The target is an ArsR/SmtB family transcription factor from Actinomycetes, with the sequence: MTEHMEEGTPVADDSLSVVLGALADPTRRAILERLAECDATVGELAEPFPMTIQAVSRHLRVLERAGLIERGREAQWRTSSLDPRPLREVQEWVADFARFWEPVAED

The starting design is a 77-residue minibinder, with the sequence: SIKREIKSIAEEFNILSKELIQGLEEKKKDKEIIRKSKKLLKRFIKMQKILKERGKPKDLHVLIDLLAFLIEIVENN

Predicted starting complex, target first:
């Protein structure tokens, strides 16, 4: 955890940090882009990547912990689907952060 | 001026990123929002190059990366 809490902001460090960490990996971003088209099983997600089903499953676990996907409740046919709600938290954080770029420019 | 352009880019980022996320939640593609977002992305990239050339370190990578990602997943939606 990076120690830059300023105002008693609720510590969403695990939540926001987990989402940002999940998005830092280009394979996980590609998985999310694919799920934006339609839900998919781990097997369907593994086909276009040079990765084992086990490696894709590990990525899905990271995405699930971040709240970026939901998994089906049927054990046999677990599909993953995109949940964009955590992206709102990232957008809000980045939007607040944008005010820090203002001092860089000079006329 | 560079200061005005950075402020304009940041304001548009706030508006367009919200619209992109709303489109994902509603499973709706707004071609005009996507087009505007792609133009904004080019403005961010150009501004980052200008700042580096003038020796004024600035890290726009977070905004660029997030906007590019949002455009991609909305287009796939």
């Amino acid at each position: 955890m990076t120690e830059h809490m300023e105002e008693g902001t609720p510590v969403a460090d695990d939540s926001l940090s987990v989402v940002l960490g999940a998005l830092a990996d280009p394979t996980r971003r590609a998985i999310l882009e694919r799920l934006a088209e339609c839900d998919a099983t781990v097997g369907e997600l593994a086909e276009p990547f040079p990765m084992t089903i086990q490696a894709v499953s590990r990525h899905l676990r990271v995405l699930e912990r971040a709240g970026l996907i939901e998994r089906g409740r049927e054990a046999q046919w677990r599909t993953s689907s995109l949940d964009p709600r955590p992206l709102r938290e990232v957008q809000e954080w980045v939007a607040d952060f944008a005010r820090f770029w203002e001092p860089v420019a000079e006329d | 001026s560079i200061k005005r352009e950075i402020k304009s880019i940041a304001e548009e980022f706030n508006i367009l990123s919200k619209e992109l996320i709303q489109g994902l939640e509603e499973k709706k593609k707004d071609k005009e929002i996507i087009r505007k977002s792609k133009k904004l992305l080019k403005r961010f990239i150009k501004m980052q190059k200008i700042l580096k050339e003038r020796g004024k370190p600035k890290d726009l990578h977070v905004l660029i990366d997030l906007l590019a990602f949002l455009i991609e997943i909305v287009e796939n939606n």

The site is largely helical, and the binder meets it with the first and third of its three helices. Helix 1 runs along the target from P84 and R88, past Q91 and V94, to W101 and A105. Helix 3 covers target V90 and V94 and reaches a patch formed by target L23, R29, L32 and E33. All structures and binding effects described here are computed, and none has been measured. Replacements always refer to binder residues.

The first mutant is L24R+K58R. Binder L24 rests against target P84, and the loop residue K58 lies on target W101. Predicted affinity decreases relative to the starting design. The model cannot place this mutant reliably, so no contacts explain the loss, although a charged arginine may be a poor partner for a nonpolar proline ring.

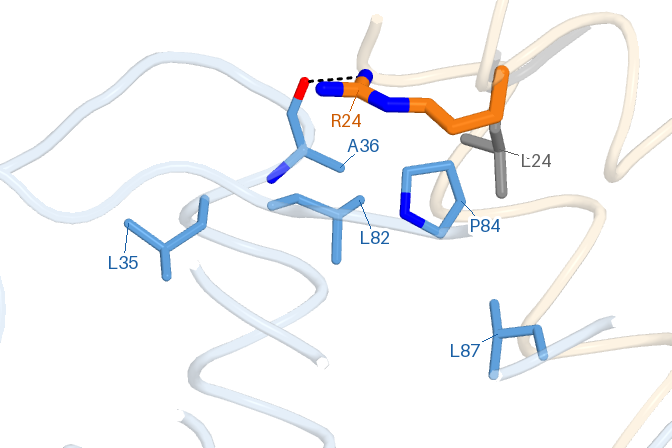
L24R near target P84 and L87, with the old side chain gray, the new one orange and target residues blue. Here and below, any dashes link polar atoms that lie close in one sampled model; a bond that most other predictions lack is treated as absent in the text.

E25N replaces a helix 1 glutamate that touches target P84 and forms a salt bridge with target R88. It is predicted to be severely damaging. No dependable bound structure emerges, but neutral, shorter asparagine cannot keep the salt bridge, which is the likely cause.

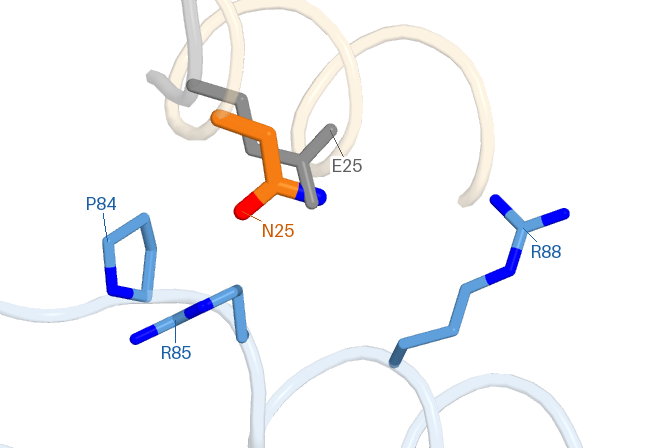
E25N beside target P84, R85 and R88.

In helix 3, I73L alters a residue that lies against target E33. Predicted affinity increases greatly, and this becomes the best design so far. The leucine keeps that contact and also reaches target L32 and A36. The two side chains are the same size, so moving the branch farther from the backbone probably improves the fit.

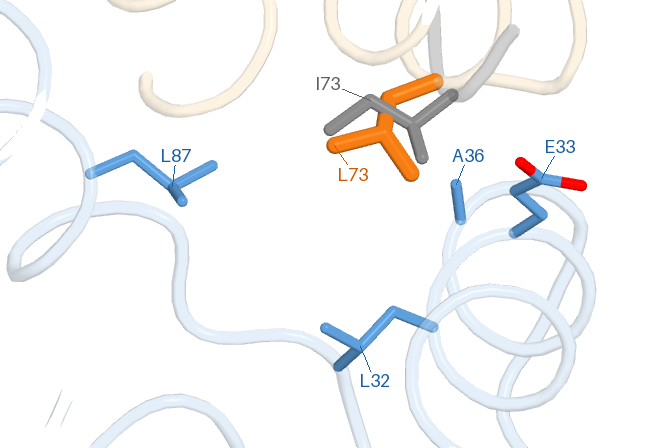
I73L among target L32, E33 and A36.

Q22Y+L60V+F69Y+E72D is built on that design, where binder Q22 hydrogen-bonds to target R88 and binder L60 touches target W101. Binder F69 sits on target L23, R29 and L32, and binder E72 lies against the like-charged target E33. Predicted affinity decreases sharply. Y22 loses the hydrogen bond, V60 keeps its contact, and D72 retains the charge repulsion without the packing. Y69 bonds to the backbone of target R29 but leaves target L23 and L32, suggesting that lost hydrophobic contact is part of the cost.

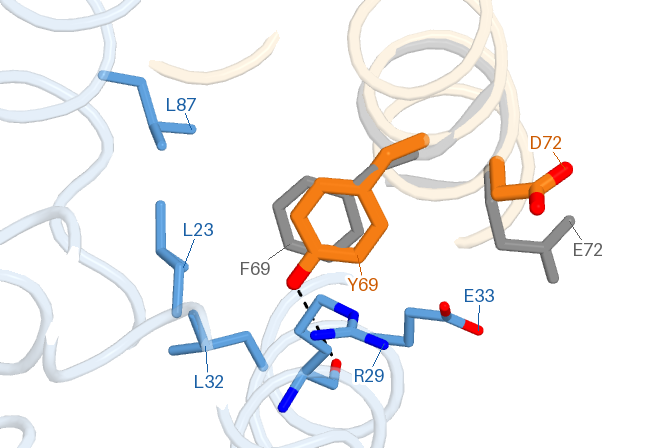
F69Y and E72D with target L23, R29, L32 and E33.

In N14M+K18Q+Q22Y+L70Y, the original N14 and Q22 hydrogen-bond to target Q91 and R88, respectively. Binder K18 leans on target Q91, and binder L70 grazes target L87. The combination is predicted to be highly damaging, and its placement is uncertain. Lost polar contacts or added bulk could be responsible.

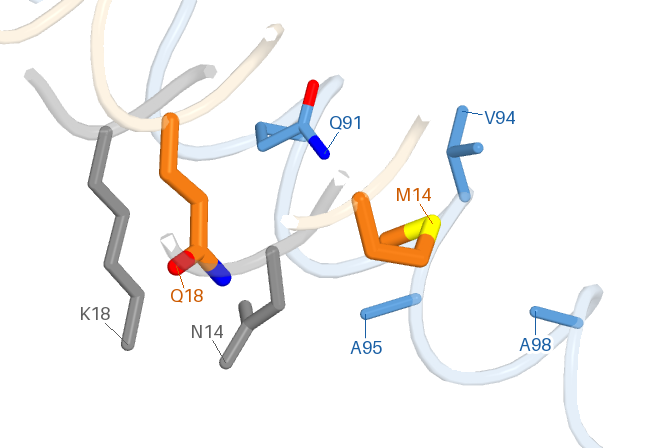
N14M and K18Q near target Q91 and A95.

K3W+I9L+S17H+K56D changes a salt-bridge partner of target E106 (K3), a hydrogen-bond partner of target Q91 (S17) and a neighbor of target V104 (K56). Binder I9 has no lasting contact. A large decrease in predicted affinity follows, with no trustworthy model of the complex. Histidine may crowd the space that serine occupied, but its effect cannot be separated from the others.

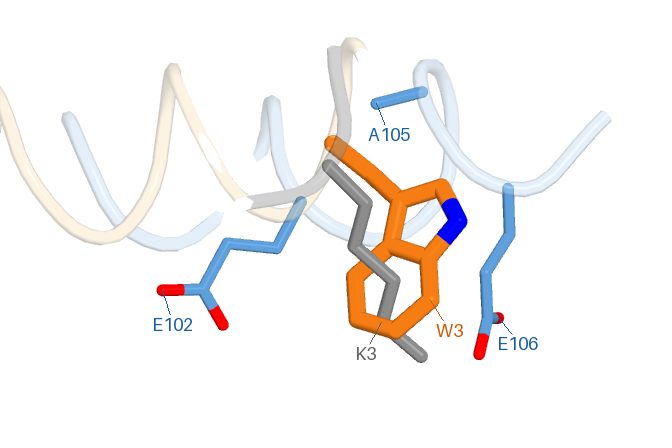
K3W, laid onto the earlier design's pose, near target E102, A105 and E106.

I2A+K18Y shortens binder I2, which now has no consistent partner, and puts a ring where binder K18 meets target Q91. Predicted affinity decreases. A2 only brushes target A105, while Y18 lies on target R88 instead of Q91, a shift that may account for the loss.

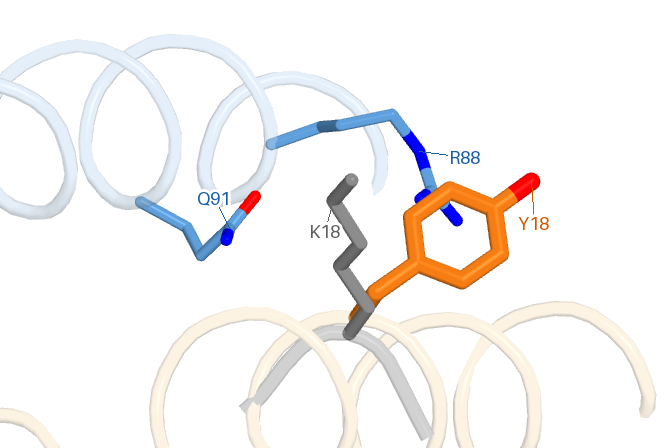
K18Y with target R88 and Q91.

I6L+L63Q involves two residues that touch target W101, with binder L63 also contacting target V94. The pair is predicted to be strongly advantageous and joins I73L in the best design so far. Both new side chains keep the same partners, so the contacts do not explain the gain, and neither replacement can take sole credit.

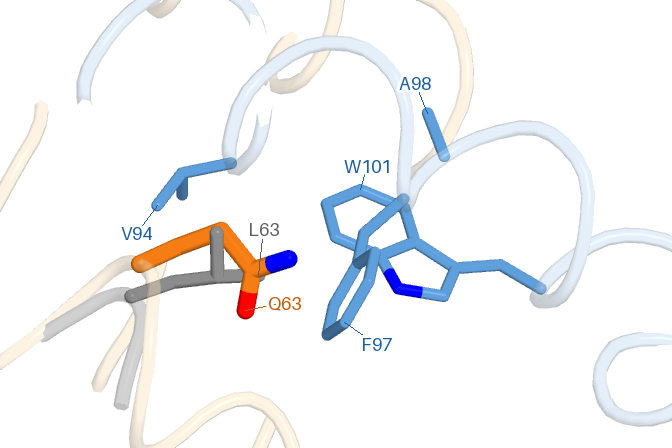
L63Q near target V94, F97, A98 and W101.

L6A trims the new leucine that lies on target W101. Predicted affinity is essentially unchanged, and L6 stays. Alanine still reaches the tryptophan, which suggests that position 6 does not need a large side chain.

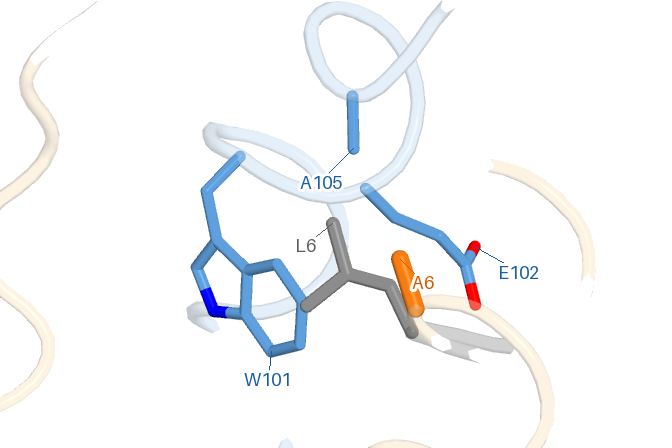
L6A beside target W101, E102 and A105.

The next mutant is K18H+K56W+L66Y+F69I. Binder K18 contacts target Q91, and binder K56 skims target V104 and E106. In helix 3, L66 covers target V90 and V94, while F69 covers target L23, R29 and L32. Predicted affinity decreases steeply. H18 gains a hydrogen bond to target R88, W56 reaches target W101, and Y66 bonds to the target backbone at L87 and Q91. However, Y66 gives up target V94 and I69 gives up target L32. The new hydrogen bonds apparently do not repay the lost nonpolar packing.

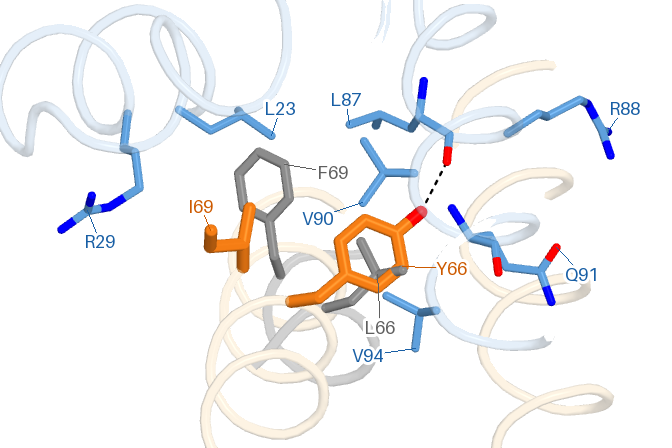
L66Y and F69I with target L23, R29, L87, V90, Q91 and V94.

I2Y enlarges a residue in only glancing contact with target A105 and D107. It is predicted to be tolerated, without benefit, and is not kept. The tyrosine finds no stable partner, as might be expected at the edge of an interface.

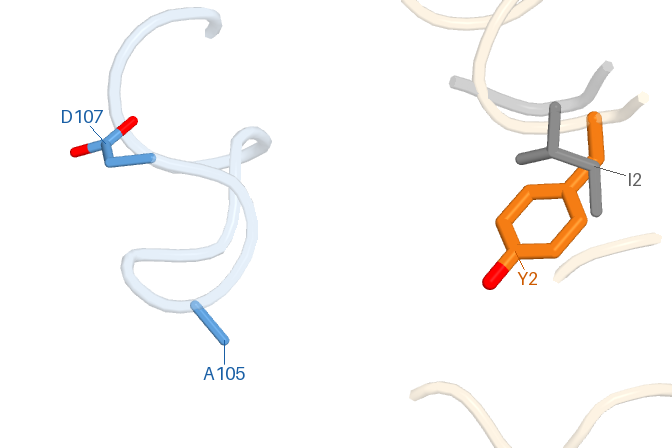
I2Y near target A105 and D107.

E25K+P57D changes the glutamate paired with target R88 and a loop proline that grazes target V104. The predicted effect is very damaging, and the binding geometry is unresolved. Lysine would face the arginine with a like charge. P57D may contribute, but the result agrees with E25N in pointing to a need for negative charge at position 25.

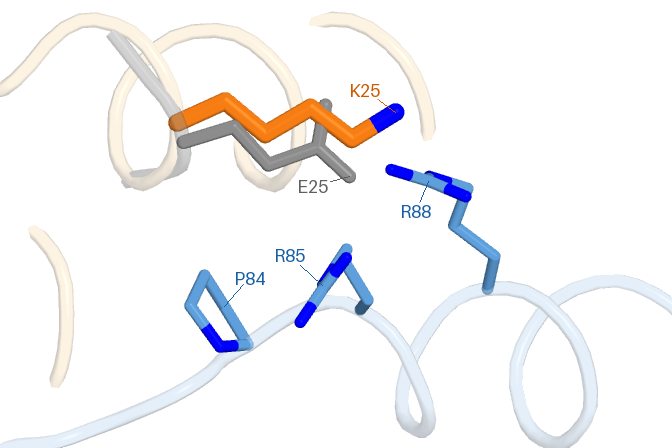
E25K, laid onto the earlier design's pose, beside target P84, R85 and R88.

I21Y+P57I replaces the same proline along with binder I21, which nestles among target L87, R88 and Q91. Predicted affinity decreases greatly. I57 makes no lasting contact, and Y21 leaves target Q91 while extending to target P84 and R85. Binder N14 and K18 also lose target Q91, and binder E25 loses its salt bridge. The large ring probably displaces its neighbors along helix 1.

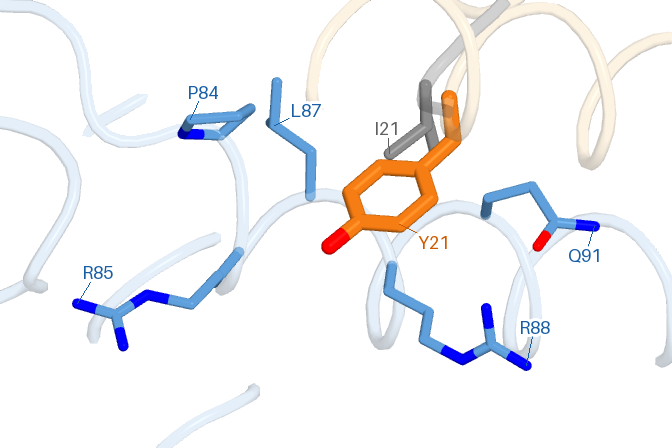
I21Y among target P84, R85, L87, R88 and Q91.

I2V+A10W+L24W+F69Y combines the peripheral position 2 with three packed positions: A10 on target W101, L24 on target P84, and F69 on target L23, R29 and L32. This set is predicted to be severely damaging. With no reliable structure, crowding by the two tryptophans is only a plausible explanation, and F69Y may share the blame.

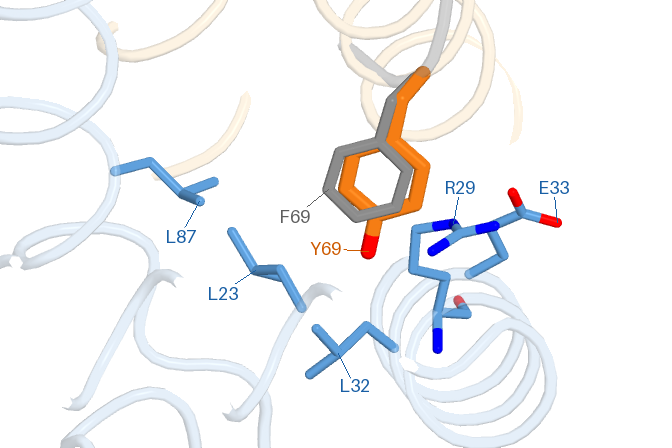
F69Y, laid onto the earlier design's pose, with target L23, R29, L32 and E33.

I2L+K58N+L66F+N76K again varies position 2. Binder K58 touches target V104, binder L66 touches target V90 and V94, and binder N76 bonds to the backbone of target E33 while resting on target A36 and E37. Predicted affinity holds about level, and the mutant is not carried forward. L2 and N58 lack steady partners, and K76 keeps its packing but loses the hydrogen bond. F66 retains both valines and adds target Q91, so a nonpolar ring seems acceptable here.

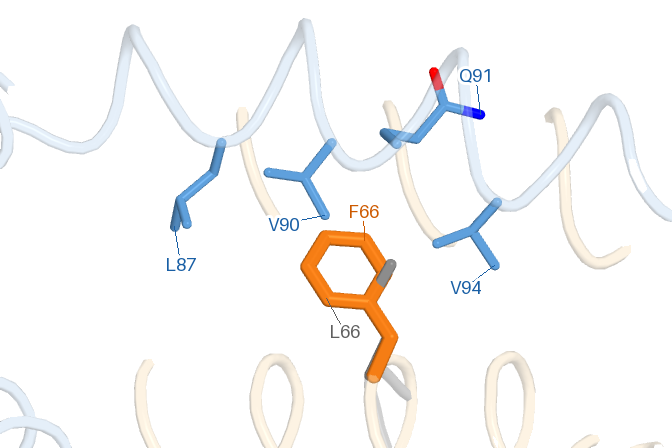
L66F with target V90, Q91 and V94.

N14T replaces the asparagine that hydrogen-bonds to target Q91 and touches target A95. The change is predicted to be tolerated, though N14 remains in the best design so far. Threonine makes only faint contact with either partner, while binder S17 now presses against target Q91. The hydrogen bond from position 14 therefore appears dispensable.

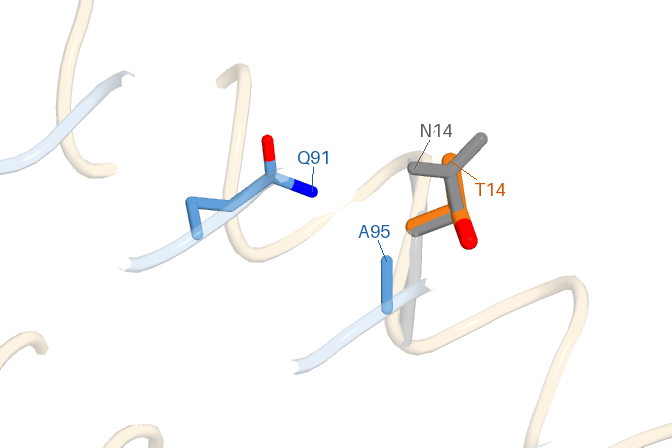
N14T beside target Q91 and A95.

In F44Y+K56I+K58N+N76K, the helix 2 residue F44 starts against target W101, both lysines lie by target V104, and binder N76 meets target E33, A36 and E37. There is little change in predicted affinity, and nothing is kept. Y44 and I56 have no persistent contacts, N58 touches target W101, and K76 only brushes its partners. These positions seem to allow some variation.

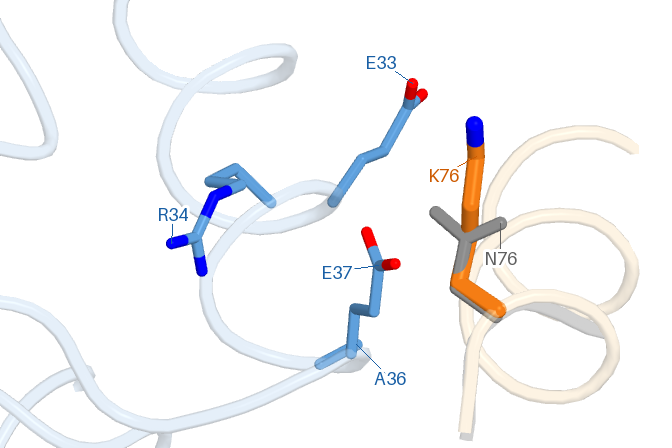
N76K near target E33, A36 and E37.

K58I+V62L+E72K+N77Q replaces residues that contact target V104, V94, E33 and, faintly, A36, in that order. Predicted affinity increases, and all four replacements are kept. I58 spreads over target W101, V104 and A105, and L62 moves to target W93 and F97. K72 stays against target E33 without the former charge repulsion, while Q77 remains marginal. Broader hydrophobic contact and a better charge match are both plausible causes, but neither is tested alone.

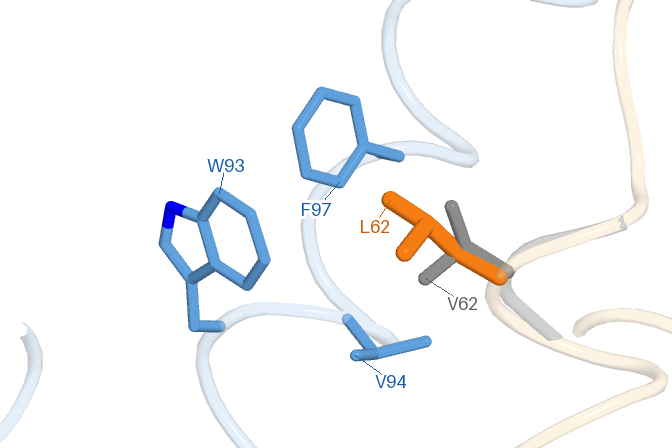
V62L with target W93, V94 and F97.

This mutant is the best overall. It carries I6L+K58I+V62L+L63Q+E72K+I73L+N77Q, its interface is modelled with confidence, and its predicted affinity is far above that of the start. Its sequence is: SIKRELKSIAEEFNILSKELIQGLEEKKKDKEIIRKSKKLLKRFIKMQKILKERGKPIDLHLQIDLLAFLIKLVENQ

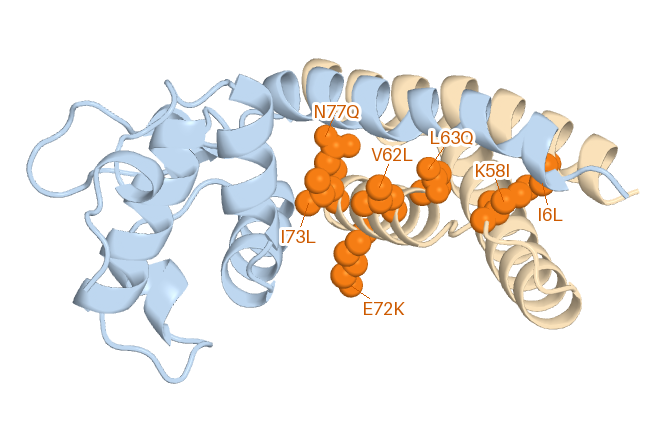
The whole final complex, with the target pale blue, the binder pale orange and side chains that differ from the start as orange spheres.

For this target, the predictions favor close hydrophobic packing supported by a salt bridge. On helix 1, they favor glutamate at position 25 opposite target R88 and, on the evidence of combined replacements, aliphatic residues at 21 and 24 against target L87 and P84. On helix 3, the clearest preference is leucine at 73, reaching target L32 and A36. Phenylalanine at 69 suits target L23 and L32, and leucine or phenylalanine at 66 suits target V90 and V94. From target W93 to A105, the favored binder residues are L6 with Q63, and I58 with L62, the latter pair accompanied by lysine at 72 beside target E33. Their support comes only as groups.

The predictions allow latitude at binder positions 2 and 76, alanine at 6 and threonine at 14. They argue against removing or reversing the charge at 25. With less certainty, they also disfavor large aromatic residues at 10, 21 and 24, and exchanging nonpolar packing at 66 or 69 for a tyrosine's hydrogen bonds.